# A nanobody against a SnoaL-like domain

The starting design is a 126-residue nanobody that meets its target, a SnoaL-like domain-containing protein from Bacteroidota, through the CDR2 and CDR3 loops.

Target sequence: MAEPFRQYNLKSSIMKDQTKLPATISELVAAQNNYNSTAFAALFTDDAVVHDEGKQHTGIPAIRRWNEAANEKYRTKLETVHFSGDEHEGVLQVLVSGNFDGSPIRLHYNFTFEDSKIKTLKIS

Starting nanobody: EVQLQASGGGLVQAGGSLRLSCAASGRTFSTFIMAWFRQAPGKEREFVTAINLNNGYTSYTDSVKGRFTISRDNAKNTVYLEMNSLKPEDTAVYYCATSLSRYFGSNIKASDVDYWGQGTQVTVSS

A model of the two together, with the target as the first chain:
Amino acid sequence: MAEPFRQYNLKSSIMKDQTKLPATISELVAAQNNYNSTAFAALFTDDAVVHDEGKQHTGIPAIRRWNEAANEKYRTKLETVHFSGDEHEGVLQVLVSGNFDGSPIRLHYNFTFEDSKIKTLKIS
Amino acid sequence: EVQLQASGGGLVQAGGSLRLSCAASGRTFSTFIMAWFRQAPGKEREFVTAINLNNGYTSYTDSVKGRFTISRDNAKNTVYLEMNSLKPEDTAVYYCATSLSRYFGSNIKASDVDYWGQGTQVTVSS
């Protein structure tokens, strides 16, 4: 009888002790930090909505333009602090730096997902 | 929709002090920038001070630095402007204002304001 020798210990140790960013979130942070708005927007679903600063940006072209405008004005970079969530929703805590007074600022990126793409993003 | 109610204006002698209040309703207090502008007779509305409600960062126009202090009371959704060492040139209608932007730039212009409160008159006699 082969117990997974500790396959459960290895999996348990790796899976439980190492909460990593989902690939989609890791790619989003990388795209933002490289100011690649095309790659940024491609991580969203076709009908995705970004809620930011009291406004909504719906669909990939609008999200790309929103990100381009924000990058031009603020050149923000994200330092991830913590992610909590599952395949349906999650919250990314980020330290955001950029061309604004009082930088850096801590924000929460609140996500919902559909098929590993971002369905909604609310920045608070 | 945000409603802003400014109060606390009045007549004061030069060298005196006033405290203005601006109560916000309609949105949570912690998600936007609150500012004070003023408009003297015959002049355009000008920036006085602002506070970023997320991180508490404040900015002041040069002519009020050291004399005016902006502060917030999160429990009451209210910001205050403490005005000390008042001068006749501080005479103006003071407006509470808010921007939904989460980032506070060095150049808050009247065109960046999303909602204006009603003004409150401050008159400083010589």

Numbering runs sequentially along each chain and follows no antibody scheme. All structures and binding effects here are model predictions, and experiments might show otherwise.

In CDR3, Tyr103 rests against a largely nonpolar patch formed by the target's Tyr74, Thr76, Phe100, Ile105 and Leu107. The binder's Arg102 makes a salt bridge with target Asp52, while its Leu100 and Ser101 meet target Glu53. A target loop carrying Asp101 and Gly102 is held by CDR3 backbone groups and by Asn55 and Tyr57 of CDR2.

Edits always refer to the binder. Each mutant is built on, and compared with, the best design so far, called the incumbent.

## Y57N + L100W + R102S

Y57N + L100W + R102S ranks far lower than the starting design. Serine is too short and lacks the charge to replace the arginine's salt bridge to target Asp52. Asparagine offers no ring to cover the target's Asp101 and Gly102, and tryptophan adds bulk beside target Glu53. The mutant has no reliable pose, so these explanations are inferences.

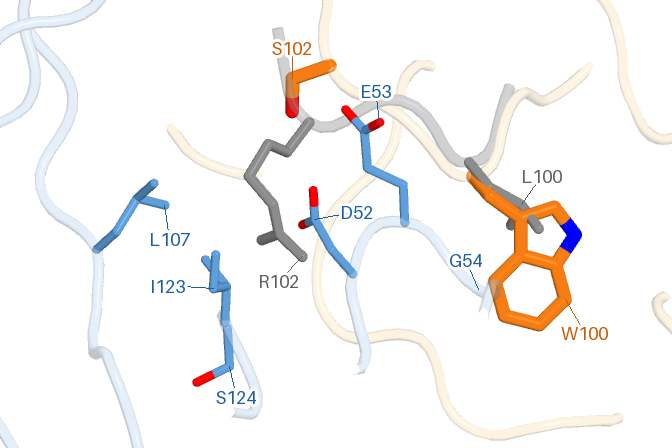
R102S and L100W are superimposed on the earlier pose near target Asp52, Glu53 and Leu107, with old side chains gray, new ones orange and target residues blue. These views use one predicted model apiece and draw its polar contacts as dashes; the text follows the consensus of the predictions, so the two can differ.

## N54M + R102I + S106G

N54M + R102I + S106G is expected to be a much weaker binder. Methionine lengthens the side chain that lay against target Ile105, and isoleucine removes the charge facing target Asp52. Glycine keeps the backbone through which Ser106 bonded to target Asp101, but may loosen the loop. With placement uncertain, no single edit can be blamed.

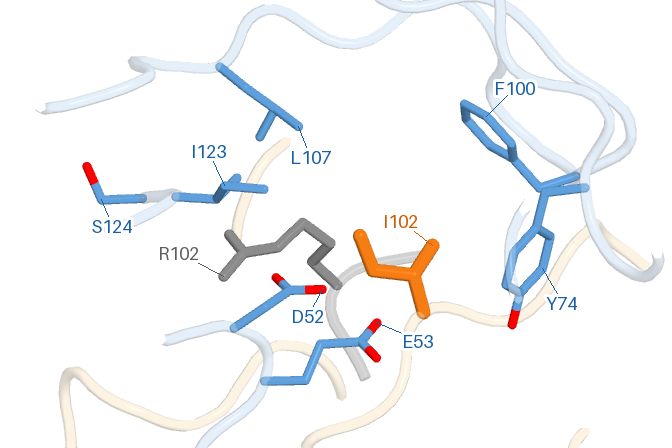
R102I is superimposed on the earlier pose near target Asp52, Leu107 and Ile123.

## N55T + R102P + F104L

N55T + R102P + F104L is predicted to impair binding severely, and its position on the target is unresolved. Threonine may not reproduce the hydrogen bond from Asn55 to the backbone of target Gly102. Proline gives up the salt bridge and restricts CDR3, while leucine could in principle keep Phe104's backbone bond to target Asp101.

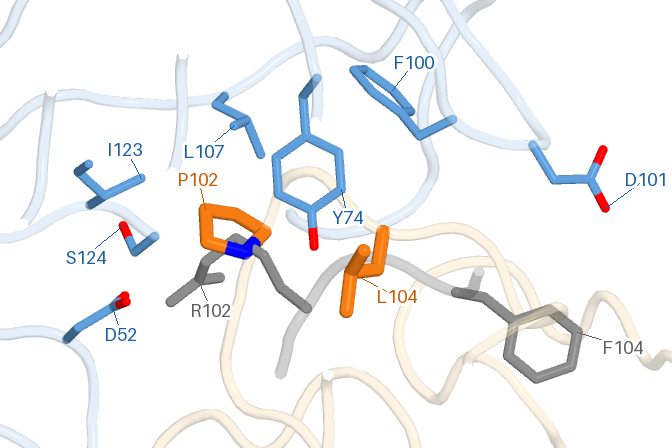
R102P and F104L appear with target Asp52, Asp101 and Leu107.

## S101K

S101K ranks far lower. The serine in CDR3 forms a hydrogen bond with target Glu53, and a lysine might seem a natural partner for that acid. Yet no dependable pose emerges. The site probably suits a short hydroxyl group and leaves little room for a long side chain, even one of complementary charge.

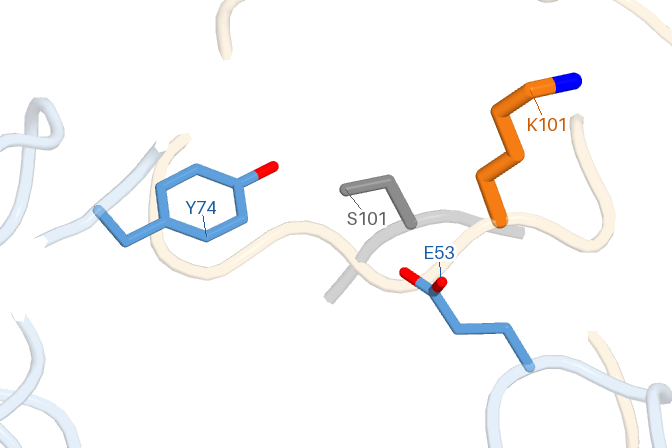
S101K is shown beside target Glu53 and Tyr74.

## Y57L + L100N + R102E

With Y57L + L100N + R102E, predicted binding is much weaker and the docking unclear. Glutamate puts a negative charge where arginine paired with target Asp52, close to target Glu53 as well, so repulsion is plausible. The other edits remove the ring over target Gly102 and make the leucine contact with Glu53 polar.

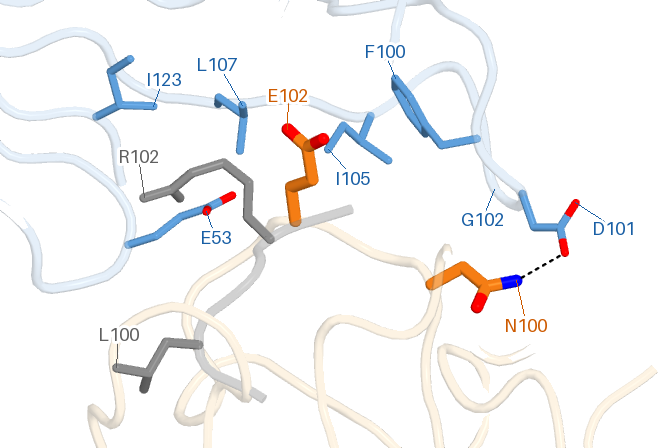
R102E and L100N appear with target Glu53, Leu107 and Ile123.

## N54Q

N54Q ranks lower than the incumbent. Asn54 of CDR2 lies against Ile105 on a target strand, and glutamine carries the same amide one carbon farther out. That extension may misplace the polar group, although the modelled complex is too uncertain to show how.

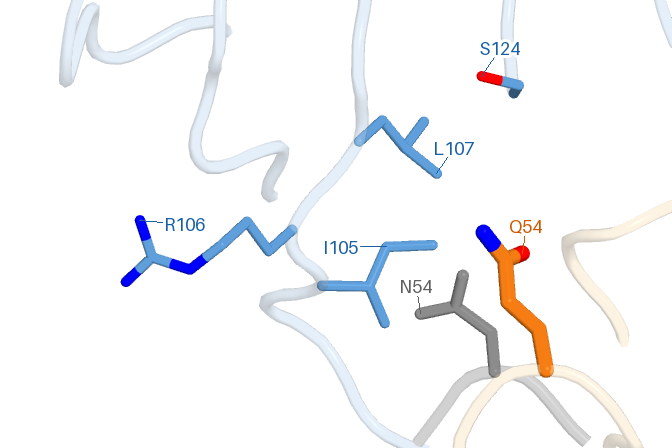
N54Q is shown near target Ile105, Arg106 and Leu107.

## L100V + R102K + Y103V

L100V + R102K + Y103V is expected to bind far more weakly and finds no settled orientation. Lysine preserves the charge facing target Asp52 but has fewer ways to form hydrogen bonds, and Val100 has less reach toward target Glu53. Valine also cannot span the patch that Tyr103 covered, a plausible cost that this combination does not isolate.

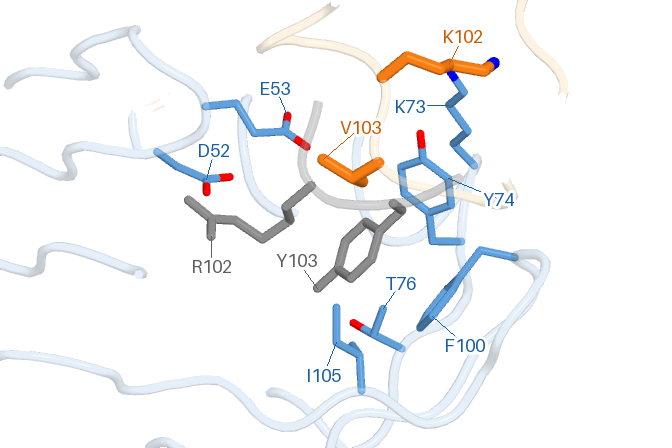
Y103V and R102K are superimposed on the earlier pose near target Asp52, Tyr74 and Phe100.

## L100P

L100P is predicted to impair binding. The leucine rests on target Glu53, immediately before the serine that bonds to the same residue. Proline shortens the side chain and constrains the backbone, which could disturb both contacts, but there is no trustworthy pose to confirm this.

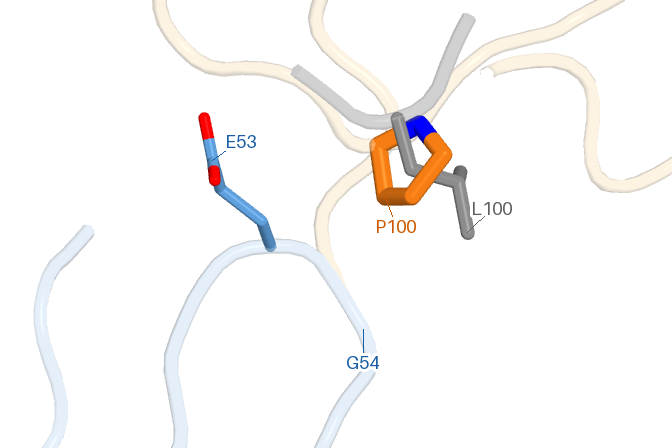
L100P is shown beside target Glu53 and Gly54.

## N55L

N55L ranks far lower, with no well-defined complex. Leucine is close to asparagine in size but cannot make the side-chain hydrogen bond to the backbone of target Gly102. Taken with the earlier threonine mutant, this suggests that the position needs a polar group at the right reach.

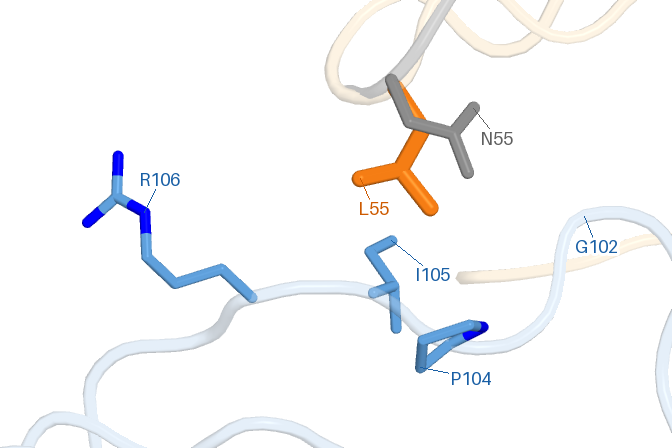
N55L is superimposed on the earlier pose near target Gly102, Pro104 and Ile105.

## Y57R + F104I + S106P

Y57R + F104I + S106P is expected to be a weaker binder, and its placement is doubtful. All three positions face target Asp101. Arginine could pair with that acid but sacrifices the tyrosine's flat packing surface, and isoleucine adds branching beside a bonded stretch of backbone. Proline lacks the amide hydrogen that Ser106 can donate.

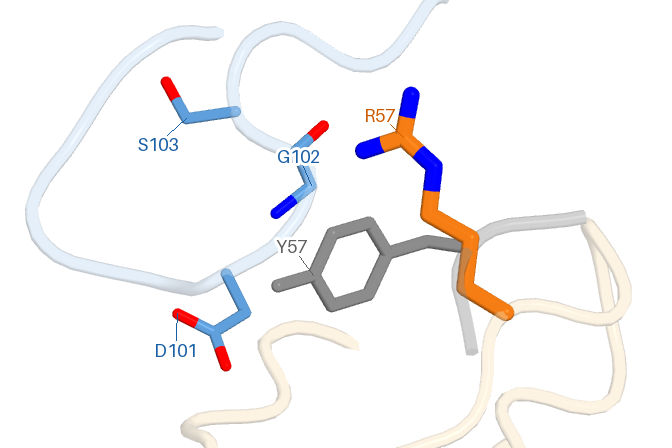
Y57R appears with target Asp101, Gly102 and Ser103.

## Y57F + R102N + Y103L

Y57F + R102N + Y103L ranks far lower. Phenylalanine keeps the ring over target Gly102, but asparagine forfeits the salt bridge to target Asp52, and leucine offers less surface to the target's Tyr74 and Phe100. No convincing pose is found. Nonpolar character alone may be insufficient at position 103, though the edits remain entangled.

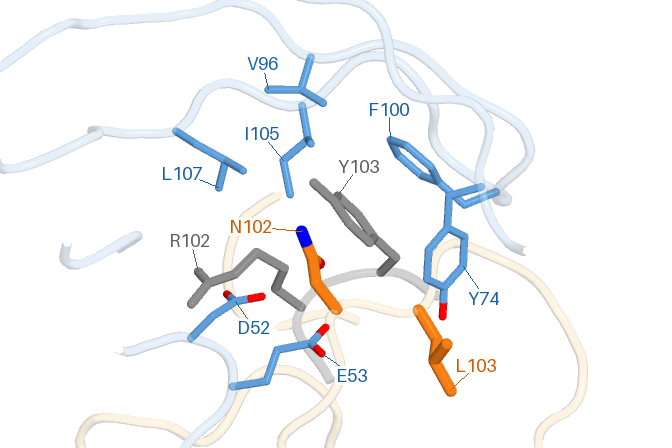
Y103L and R102N are superimposed on the earlier pose near target Asp52, Tyr74 and Phe100.

## Y57D + S101F + Y103N

Y57D + S101F + Y103N is predicted to impair binding greatly and leaves the arrangement undetermined. Aspartate brings like charge toward target Asp101, phenylalanine replaces the hydroxyl bonded to target Glu53 with a bulky ring, and asparagine puts a small polar group on the nonpolar patch. Any of these mismatches could contribute.

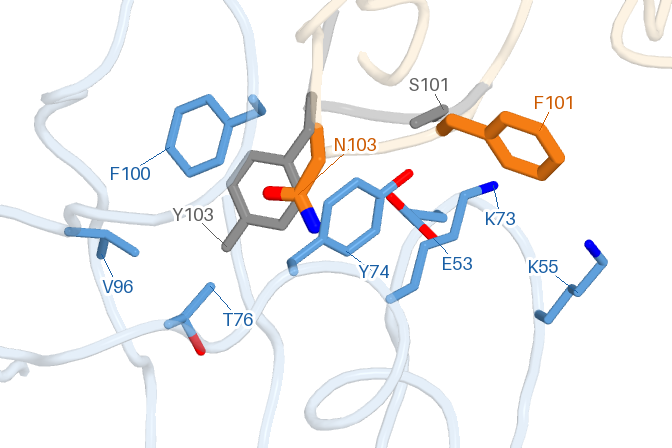
Y103N and S101F are superimposed on the earlier pose near target Glu53, Tyr74 and Phe100.

## R27N + N54E + R102F

R27N + N54E + R102F also ranks far lower. Arg27 in CDR1 has no lasting contact with the target, so the other edits are likelier causes. Glutamate places a charge against target Ile105, and phenylalanine loses the arginine's bonds to target Asp52 and the backbone of Ile123. The new contacts cannot be read reliably.

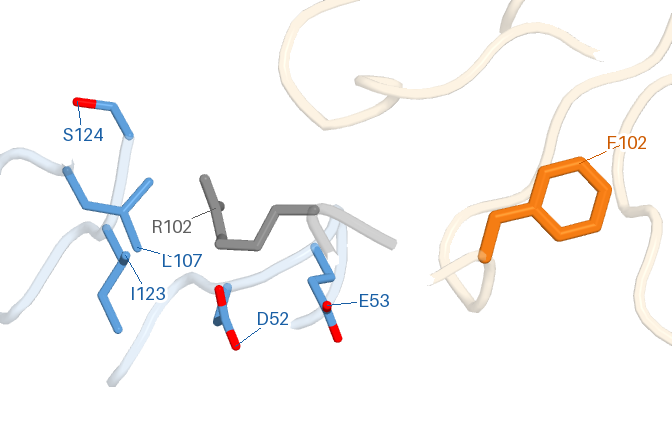
R102F is superimposed on the earlier pose near target Asp52, Leu107 and Ile123.

## N54I + R102P + F104M

N54I + R102P + F104M ranks higher and becomes the incumbent. The nanobody shifts on the target. Ile54 keeps the contact with target Ile105 and adds Arg6 and Tyr8. Pro102 retains only the arginine's packing against target Leu107, and Met104 preserves the backbone bond to target Asp101.

Tyr103 slips off target Ile105, but the binder now engages the target's N-terminal segment: Ala24 and Thr28 rest on Phe5, and Thr28 bonds to the backbone of Glu3. This added surface may repay the lost salt bridge. R102P also appeared in a much lower-ranking mutant, so its effect evidently depends on the accompanying edits.

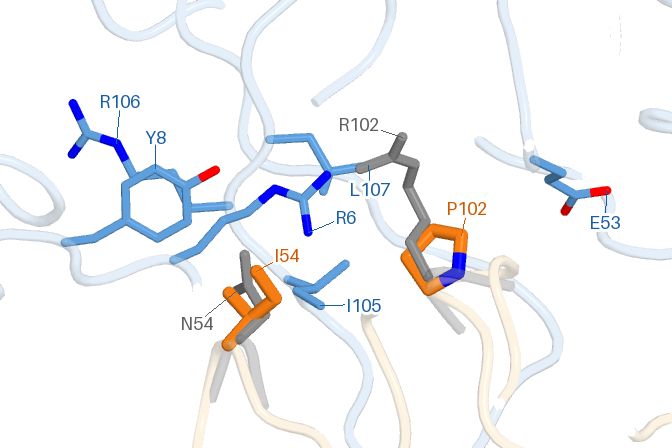
R102P and N54I are shown in the superimposed designs with target Arg6, Tyr8, Ile105 and Leu107.

## F29E + T31V + I54N

F29E + T31V + I54N is expected to be a stronger binder than the incumbent and replaces it. The restored Asn54 leaves target Arg6, still touches Tyr8 and Ile105, and gains a hydrogen bond to the backbone of Arg106, which isoleucine's side chain cannot make.

In CDR1, Glu29 keeps a backbone bond to target Arg6 but loses the phenylalanine's packing on Glu3 and Arg6. Val31 only grazes Arg6, losing the threonine's backbone bond. Hydrogen bonds from Ser101 to target Tyr74 and from Ser106 to target Asp101 also disappear, though Ser106 keeps its backbone bond. The new Asn54 bond may outweigh these losses, but its share is not isolated.

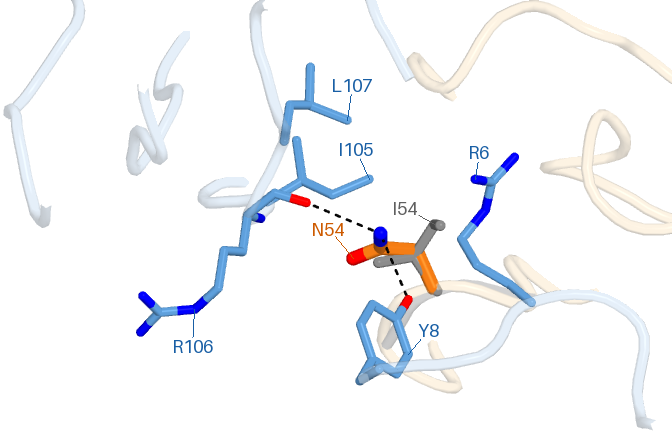
I54N appears with target Tyr8, Ile105 and Arg106.

## F32I + Y57R + S106P

F32I + Y57R + S106P ranks far lower than the new incumbent and yields no credible pose. Phe32 in CDR1 spans the target's Arg6, Leu107 and Ser124, a surface that isoleucine probably cannot cover. Y57R and S106P again remove the ring and the backbone donor facing target Asp101, so the cause remains ambiguous.

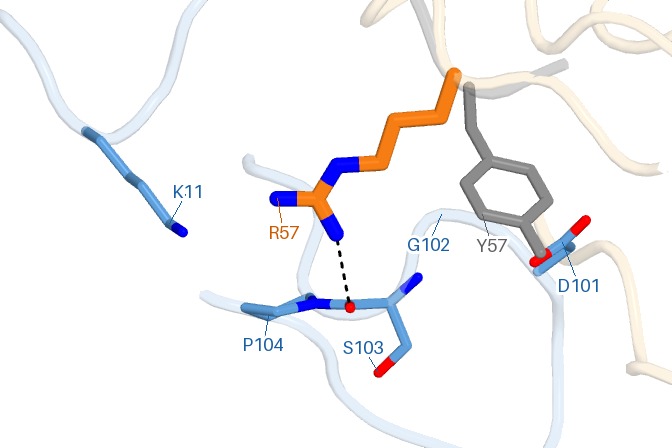
Y57R is shown near target Asp101, Gly102 and Pro104.

## G105P

G105P is predicted to improve binding greatly and is carried forward. Like the glycine, the proline barely brushes target Asp101, and neighbouring Ser106 even loses its backbone bond to that residue. The contacts therefore do not explain the gain. Proline may stiffen CDR3 in a shape that fits the target.

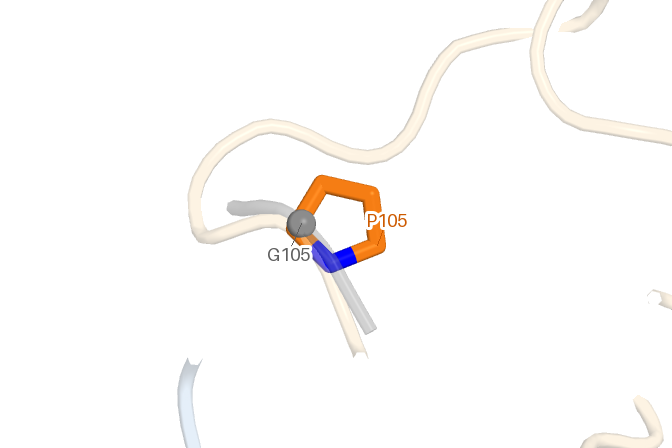
G105P is shown with no target residue close enough to be drawn.

## The resulting design

The best design is the starting nanobody with F29E + T31V + R102P + F104M + G105P. It ranks far higher than the start, and its interface is predicted with confidence.

Final nanobody: EVQLQASGGGLVQAGGSLRLSCAASGRTESVFIMAWFRQAPGKEREFVTAINLNNGYTSYTDSVKGRFTISRDNAKNTVYLEMNSLKPEDTAVYYCATSLSPYMPSNIKASDVDYWGQGTQVTVSS

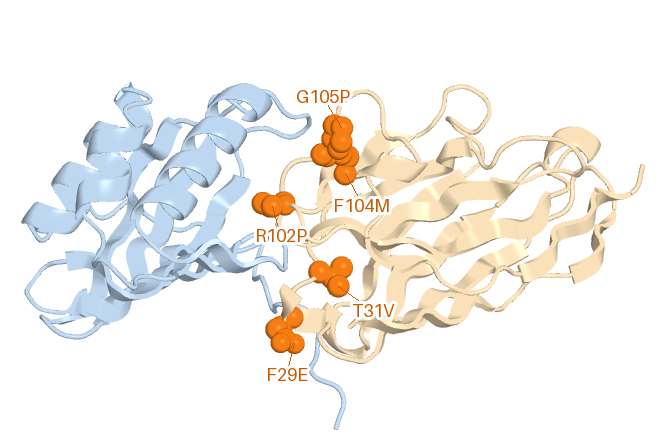
The whole final complex is shown with the target pale blue, the binder pale orange and side chains that differ from the start as orange spheres.

## What this target wants from a binder

The predictions favor broad nonpolar coverage bordered by short polar side chains. The binder's Tyr103 covers target Tyr74, Thr76, Phe100 and Leu107, Phe32 bridges Arg6 and Leu107, and Tyr57 lies over Asp101 and Gly102. Aromatic rings appear to suit all three positions, although they were only replaced in combinations. Target Phe5 is enclosed by the binder's Ala24, Thr28, Met34, Leu53, Asn74 and Asn77, so CDR1 and the framework also help carry the interface.

Single edits support keeping Asn54 and Asn55, which bond to the target backbone at Arg106 and Gly102, and Leu100 and Ser101 against target Glu53. Within CDR3, the predictions favor proline at 105 and accommodate it at 102 in the shifted pose, with Met104 maintaining the backbone bond to target Asp101.

They disfavor glutamine at 54, leucine at 55, proline at 100 and lysine at 101. More tentatively, they argue against shrinking Tyr103 or facing the target's acidic residues with further acids, although Glu29 is tolerated near target Glu3.